Engineer: The target is an anti-sigma factor antagonist from Micromonospora, possibly one domain of it: MQLPTPGEGSGRVVLAPVGDLDIATVPGLERTLDEALGRVGLLEIVVDLSAVTFLDSTAVAALLRGAAEAVGRGATLRLIDPQPVVSRVLRITAVGRLLGLPDDHGDRPPGVADPAPWRR

The starting design is a 93-residue minibinder: GPEEAADMVIKFFKVFDYFVLKNIYKFPPEAIKIIKKIKKIFKKLLNIKPDEIEKKDLEKIVKLFGKLVEKYPELVDEITLNGFLEFKNFVEN

Backbone model:
């Protein structure tokens, strides 16, 4: 599924999933995130979305959980290089999860410790 | 018109995404296969201009999601059912 770049002495792990991140693939994403979170000396997880062709709210939920766990371990998680359709879906679905709320504050509501995973 | 169709696609995509997330880990494998087919159509529809939306793709979503409603009614709450029926009515009328 992913081709993670080995963490070196920098404490940085790069995950580069390919294809769709959805209900069928989220368990693999969660497993890869858990492996990265378990690395000794972890400082940063970078999720490279350049080869991700689609994602939905199940994937967003997994990434947000990973980000929160990274913060709890003194690290960070950030996303890079989303394709245009992925960016659009992140806007549509992240707000749609709240059903009935005004979904656009016009400005992006920030993540708590930042990250909003689709935004960096 | 094309803009109305695009609006309905986005509206039902939100309902579909809610349905999938709400029932995460509850779907049997056959349901997941149907969900993947619907998702593939939405992936196409969210990548094209409103005037490129074809009725046949909307009809296929109606057919595929209708199978989920029929076979797994216990997973379909009122929000999901109402959103589906609104979309179905739009596509068929």
């Amino acid at each position: 599924m992913q081709l993670p770049t080995p963490g070196e002495g920098s404490g940085r792990v790069v995950l580069a999933p390919v294809g769709d991140l959805d209900i069928a693939t989220v368990p693999g994403l969660e497993r890869t995130l858990d492996e990265a979170l378990g690395r000794v000396g972890l400082l940063e997880i970078v999720v490279d979305l350049s080869a991700v062709t689609f994602l939905d709210s199940t994937a967003v939920a997994a990434l947000l959980r990973g980000a929160a766990e990274a913060v709890g371990r003194g690290a960070t998680l950030r996303l890079i290089d989303p394709q245009p359709v992925v960016s659009r879906v992140l806007r549509i679905t992240a707000v749609g999860r709240l059903l009935g709320l005004p979904d656009d504050h016009g400005d992006r509501p920030p993540g708590v410790a930042d990250p909003a995973p689709w935004r960096r | 018109g094309p803009e109305e169709a695009a609006d309905m696609v986005i509206k039902f995509f939100k309902v579909f995404d809610y349905f999938v997330l709400k029932n995460i880990y509850k779907f049997p494998p056959e349901a997941i296969k149907i969900i993947k087919k619907i998702k593939k159509i939405f992936k196409k529809l969210l990548n094209i201009k409103p005037d490129e939306i074809e009725k046949k793709d909307l009809e296929k979503i109606v057919k595929l999601f209708g199978k989920l409603v029929e076979k797994y009614p216990e997973l379909v709450d009122e929000i999901t059912l109402n959103g589906f029926l609104e979309f179905k009515n739009f596509v068929e009328n």

How does it sit?

Analyst: All structures and outcomes here are computed predictions, not measurements. The binder docks mainly through two helices. On helix 1, Phe13 lies against target Phe54, Val89 and Ile92, and Lys14 also touches that isoleucine. Binder Asp17 hydrogen-bonds to the backbone of target Ser57, Ile24 rests on target Thr58, and Tyr25 hydrogen-bonds to target Glu30. Binder Val20 and loop residue Phe27 cover target Ile23.

On helix 2, Lys39 forms salt bridges with target Asp20 and Asp22, and Lys43 with target Asp20. Farther along, the Leu46 backbone hydrogen-bonds to target Arg88, and Asn47 meets target Val85.

Engineer: Does Leu21Gly in the binder improve predicted binding, or is it a liability?

Analyst: It's a predicted liability, so the starting design remains the current lead. Leu21, on helix 1, only grazes target Ser57 and Thr58, yet with glycine the binder has no reliable placement. Glycine removes the side chain and loosens the backbone, so the cost may lie partly in a less stable helix.

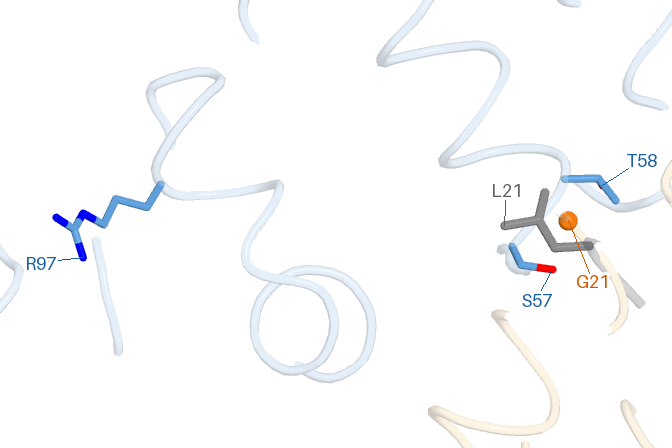
Leu21Gly near target Ser57, Thr58 and Arg97, with the old side chain gray, the new residue orange and target residues blue. In every panel, a dashed line is a polar contact in that particular model; the text counts only contacts that most of the models share.

Engineer: Give me a call on Asp17Gln: keep, cut, or indifferent?

Analyst: Keep; predicted binding improves, and this becomes the current lead. Like aspartate, glutamine on helix 1 touches target Ser57 and hydrogen-bonds to its backbone. In a shifted pose, it also reaches target Asp56 and bonds to the serine through its own backbone. A neutral amide probably suits this acidic neighbor better than another negative charge.

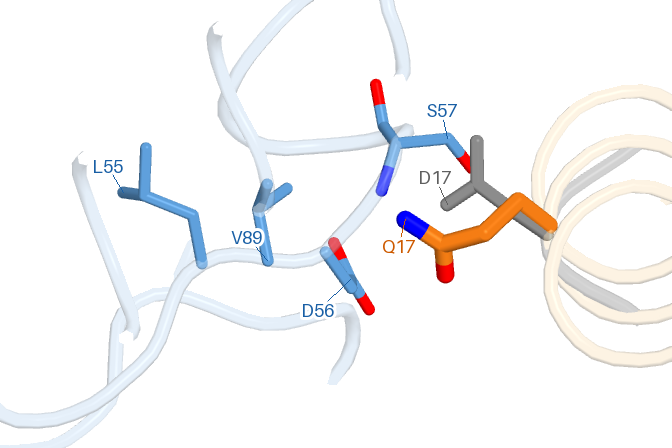
Asp17Gln near target Leu55, Asp56, Ser57 and Val89, with the old binder laid onto the new pose.

Engineer: Should the Asn89Asp design be considered a downgrade from the current lead?

Analyst: No, it's predicted to be a lateral move, and it isn't carried forward. Binder position 89 is on helix 4, where neither residue makes lasting contact with the target, so the new charge has no evident partner.

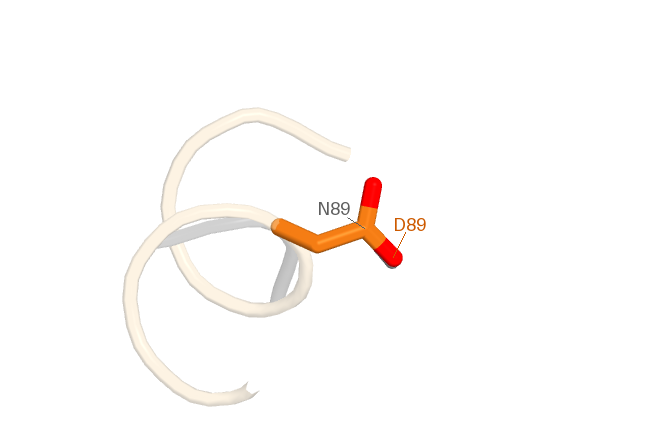
Asn89Asp, with no target residue close enough to draw.

Engineer: Judge the Lys36Arg design: does modelled binding drop?

Analyst: No, it climbs in the prediction, making this the current lead. On helix 2, lysine leans on target Ala24. Arginine keeps that contact and adds a salt bridge to target Asp22. Both are positive, so the gain plausibly comes from the reach and shape of arginine's guanidinium group.

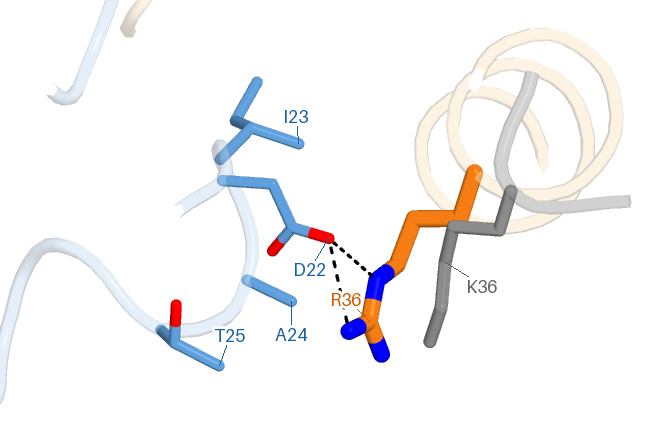
Lys36Arg beside target Asp22, Ile23, Ala24 and Thr25.

Engineer: Before I put Asn47Gln on the order sheet, is it expected to hurt binding?

Analyst: No, it's expected to help, and it joins the current lead. Both amides sit against target Val85 from helix 2, though the pose shifts. The extra methylene may fit the valine more comfortably, but no new partner explains the gain.

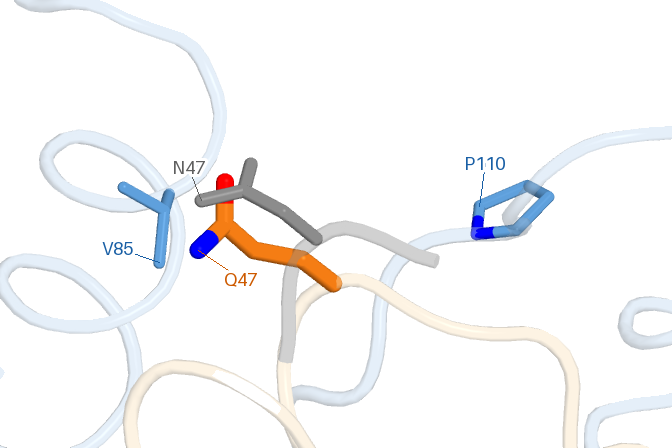
Asn47Gln with target Val85 and Pro110.

Engineer: Is Lys11Gln an improvement to predicted binding, or a liability?

Analyst: Neither; it's computed to be neutral, so Lys11 stays. The binder shifts, but neither side chain at this helix 1 position steadily engages the target.

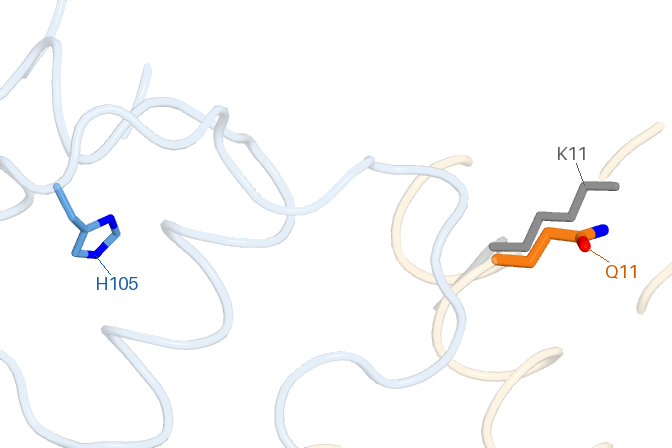
Lys11Gln with target His105.

Engineer: What's your call on Ile24Lys: keep, cut, or indifferent?

Analyst: Keep; modelled binding improves, and the current lead takes it on. Lysine preserves isoleucine's contact with target Thr58 and adds a salt bridge from helix 1 to target Glu30. Its hydrocarbon stem can apparently do the packing while its charged tip reaches the acid.

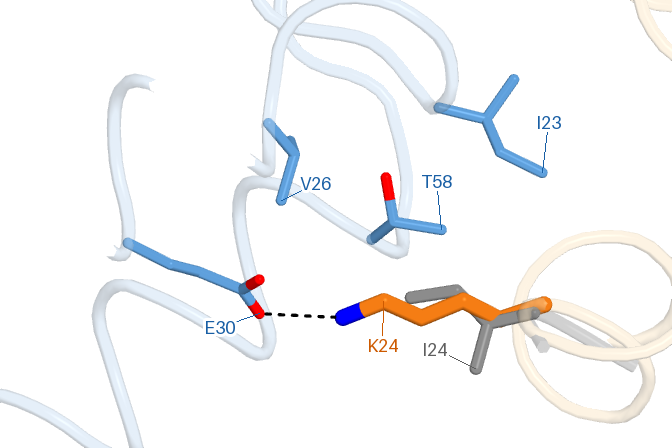
Ile24Lys among target Ile23, Val26, Glu30 and Thr58.

Engineer: I'd like to know whether Gln47Tyr counts as a downgrade from the current lead.

Analyst: Yes, a predicted downgrade, so Gln47 stays. Glutamine rests on target Val85, whereas tyrosine finds no lasting partner. The pose changes, and neighboring binder Leu46 loses contact with target Phe54. The rigid ring may be too bulky for a spot that accommodates either amide.

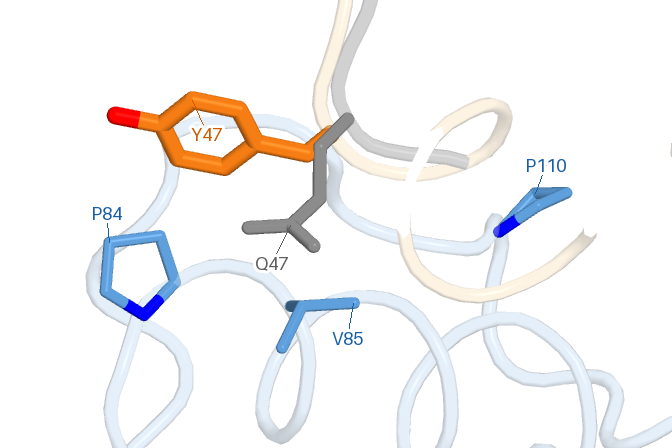
Gln47Tyr near target Pro84, Val85 and Pro110.

Engineer: Judge Lys39Gln: does predicted binding fall?

Analyst: No, it's predicted to hold steady, and the current lead is unchanged. This helix 2 residue gives up its salt bridges to target Asp20 and Asp22, stays against target Phe54 and gains a hydrogen bond to target Asp56. As the binder moves, its Gln17 picks up hydrogen bonds to target Ser57, including the earlier one to the serine backbone, which comes and goes between designs. Binder Leu46 meanwhile leaves target Phe54. The gains and losses may cancel.

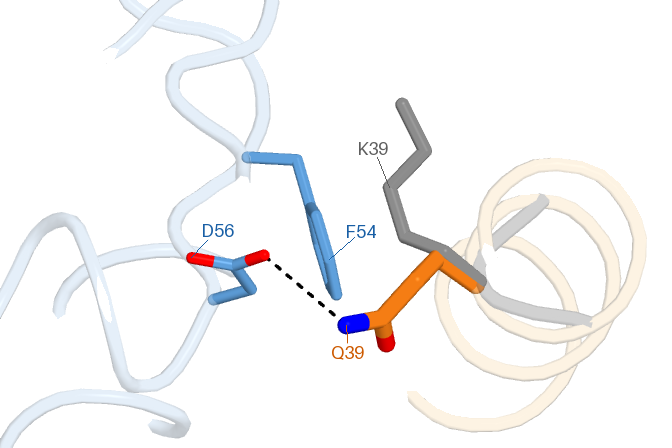
Lys39Gln near target Phe54 and Asp56, with the old binder laid onto the new pose.

Engineer: Before I order Lys14Ile, tell me: does it hurt modelled binding?

Analyst: Yes, predicted binding suffers badly, and Lys14 stays. Lysine on helix 1 lies against target Ile92, but with isoleucine no dependable docking emerges. The site may need a long, flexible or charged side chain, though that contact alone doesn't explain so large a loss.

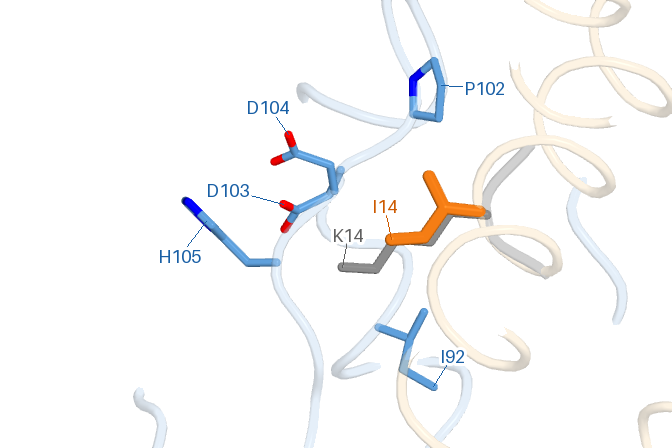
Lys14Ile laid onto the earlier design's pose, near target Ile92, Pro102, Asp103, Asp104 and His105.

Engineer: Does Leu46Trp improve computed binding, or is it a liability?

Analyst: It's a liability in the prediction, so Leu46 is retained. Leucine on helix 2 touches target Phe54 and makes a backbone hydrogen bond to target Arg88. Tryptophan loses both interactions and instead presses against target Val85, Arg88, Ile92 and Trp118. In the altered pose, binder Ala6, Val9 and Ile10 also meet target Trp118, while binder Gln47 leaves target Val85. The large ring seems to force a poorer arrangement despite the added contacts.

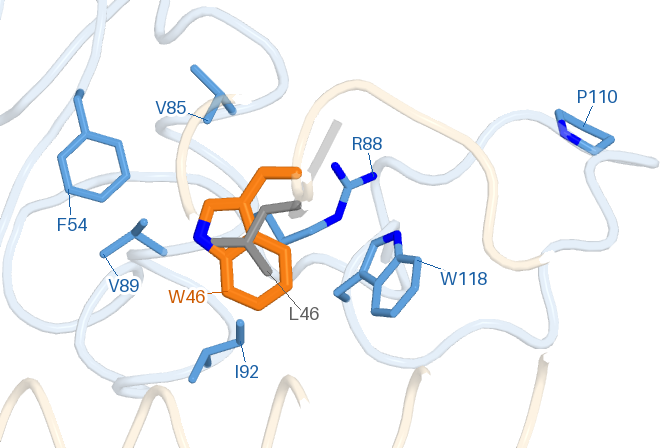
Leu46Trp among target Phe54, Val85, Arg88, Val89, Ile92 and Trp118.

Engineer: Keep, cut, or indifferent on Arg36His?

Analyst: Cut; predicted binding worsens. Arginine contacts target Ala24 and forms a salt bridge with target Asp22, and histidine holds on to neither. The binder moves, bringing its Ile10 onto target Ile92 and its Leu46 off target Phe54. Shorter and mostly uncharged, histidine probably lacks the reach and charge that favor arginine here.

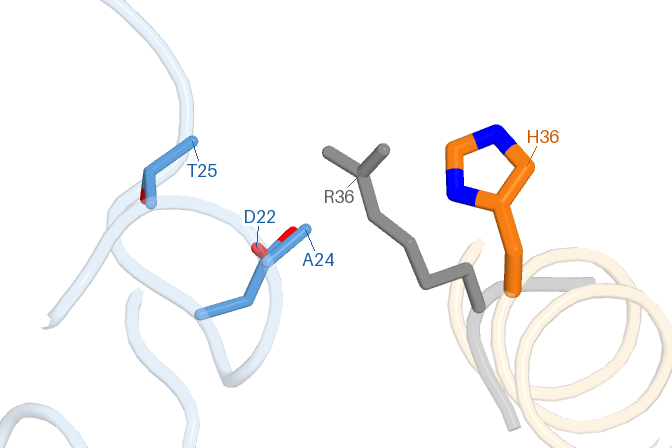
Arg36His beside target Asp22, Ala24 and Thr25.

Engineer: Would Val20Ile be a downgrade from the current lead?

Analyst: No, essentially a sideways move in the prediction, so Val20 stays. Either branched side chain covers target Ile23 from helix 1. Binder Gln17 gains hydrogen bonds to target Ser57, but neither these nor the added carbon bring a clear benefit.

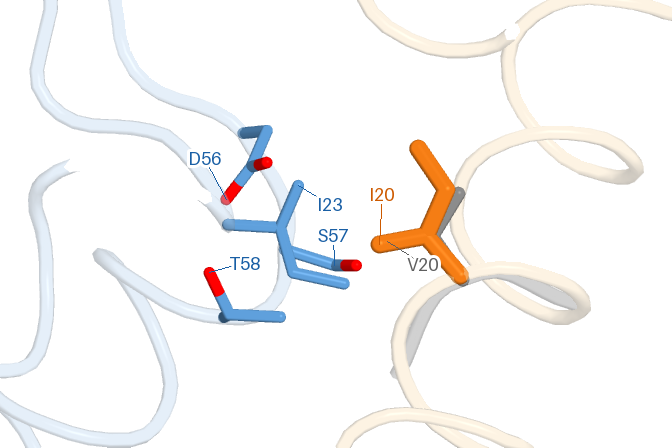
Val20Ile with target Ile23, Asp56, Ser57 and Thr58.

Engineer: Judge the Lys39Arg design: is binding expected to drop?

Analyst: Yes, it's expected to drop, and Lys39 stays. Arginine keeps the salt bridges to target Asp20 and Asp22 and the contact with target Phe54, and it also packs against both acids. These contacts don't explain the loss. Since neutral glutamine is tolerated here, fit may matter more than charge.

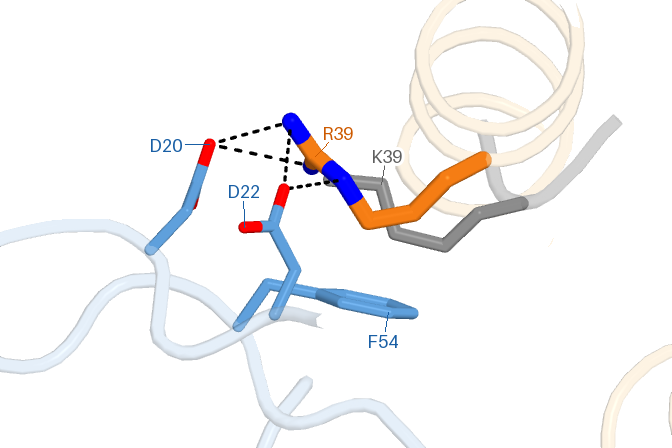
Lys39Arg with target Asp20, Asp22 and Phe54.

Engineer: Before Ile48Val goes on the order sheet, does it hurt predicted binding?

Analyst: No, it's modelled as essentially neutral, and it isn't adopted. Isoleucine, in the loop after helix 2, has no persistent target contact. Valine only brushes target Arg88, apparently too lightly to matter.

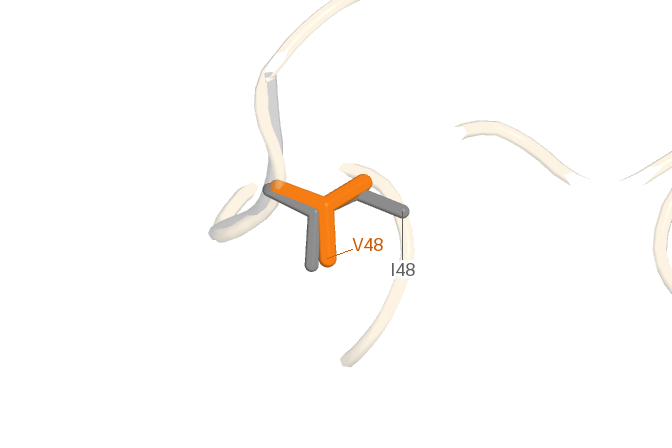
Ile48Val, with the old binder laid onto the new pose and no target residue close enough to draw.

Engineer: Does Leu46Pro improve modelled binding, or is it a liability?

Analyst: It's a severe predicted liability, so Leu46 stays. Leucine supplies packing against target Phe54 and a backbone hydrogen bond to target Arg88, while the proline design can't be placed with confidence. Proline lacks an amide hydrogen and constrains the backbone, so it may distort this end of helix 2.

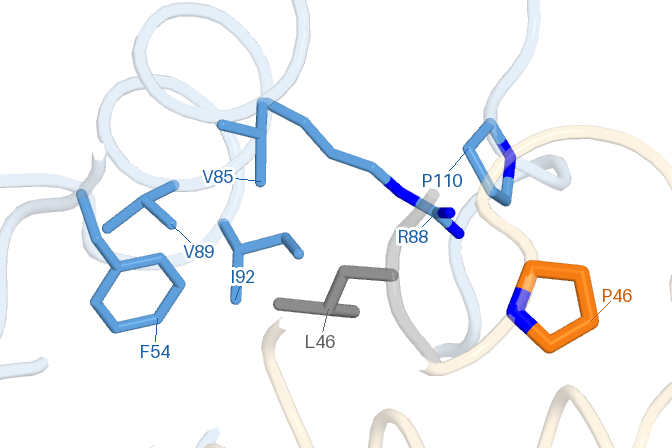
Leu46Pro laid onto the earlier design's pose, near target Phe54, Val85, Arg88, Val89 and Ile92.

Engineer: Which design is best overall?

Analyst: The one carrying Asp17Gln/Ile24Lys/Lys36Arg/Asn47Gln, which has a confidently modelled interface and is predicted to bind far better than the start: GPEEAADMVIKFFKVFQYFVLKNKYKFPPEAIKIIRKIKKIFKKLLQIKPDEIEKKDLEKIVKLFGKLVEKYPELVDEITLNGFLEFKNFVEN

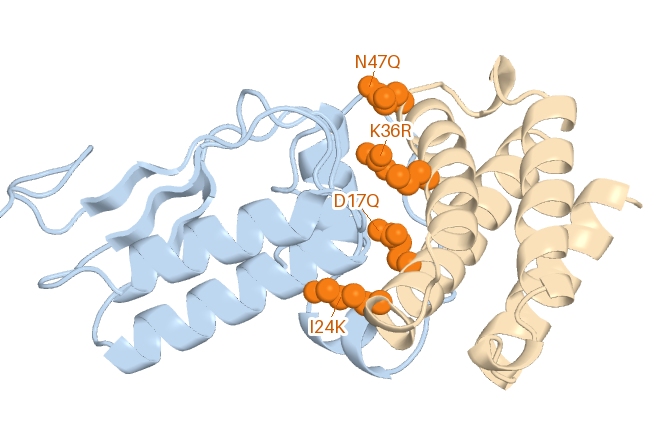
The whole final complex, with the target pale blue, the binder pale orange and side chains that differ from the start as orange spheres.

Engineer: So what does this target want from a binder?

Analyst: The predictions favor hydrophobic packing bordered by well-placed polar groups. Binder Phe13 covers target Phe54, Val89 and Ile92, helped by binder Leu46 and Lys14. Binder Val20 and Phe27 cover target Ile23, and binder Leu21 now sits against target Ser57, Thr58 and Ala61. Glutamine is favored at binder position 17, by target Asp56 and Ser57, and at 47, against target Val85.

Long, positive side chains suit the target's acids: binder Lys24 pairs with Glu30, Arg36 with Asp22, and Lys43 with Asp20. The choice depends on the site, since arginine beats lysine at binder position 36 but loses to it at 39, where glutamine does about as well as lysine.

In the binder, the predictions argue against glycine at 21, histidine at 36, tryptophan at 46 and tyrosine at 47, and most strongly against isoleucine at 14 and proline at 46.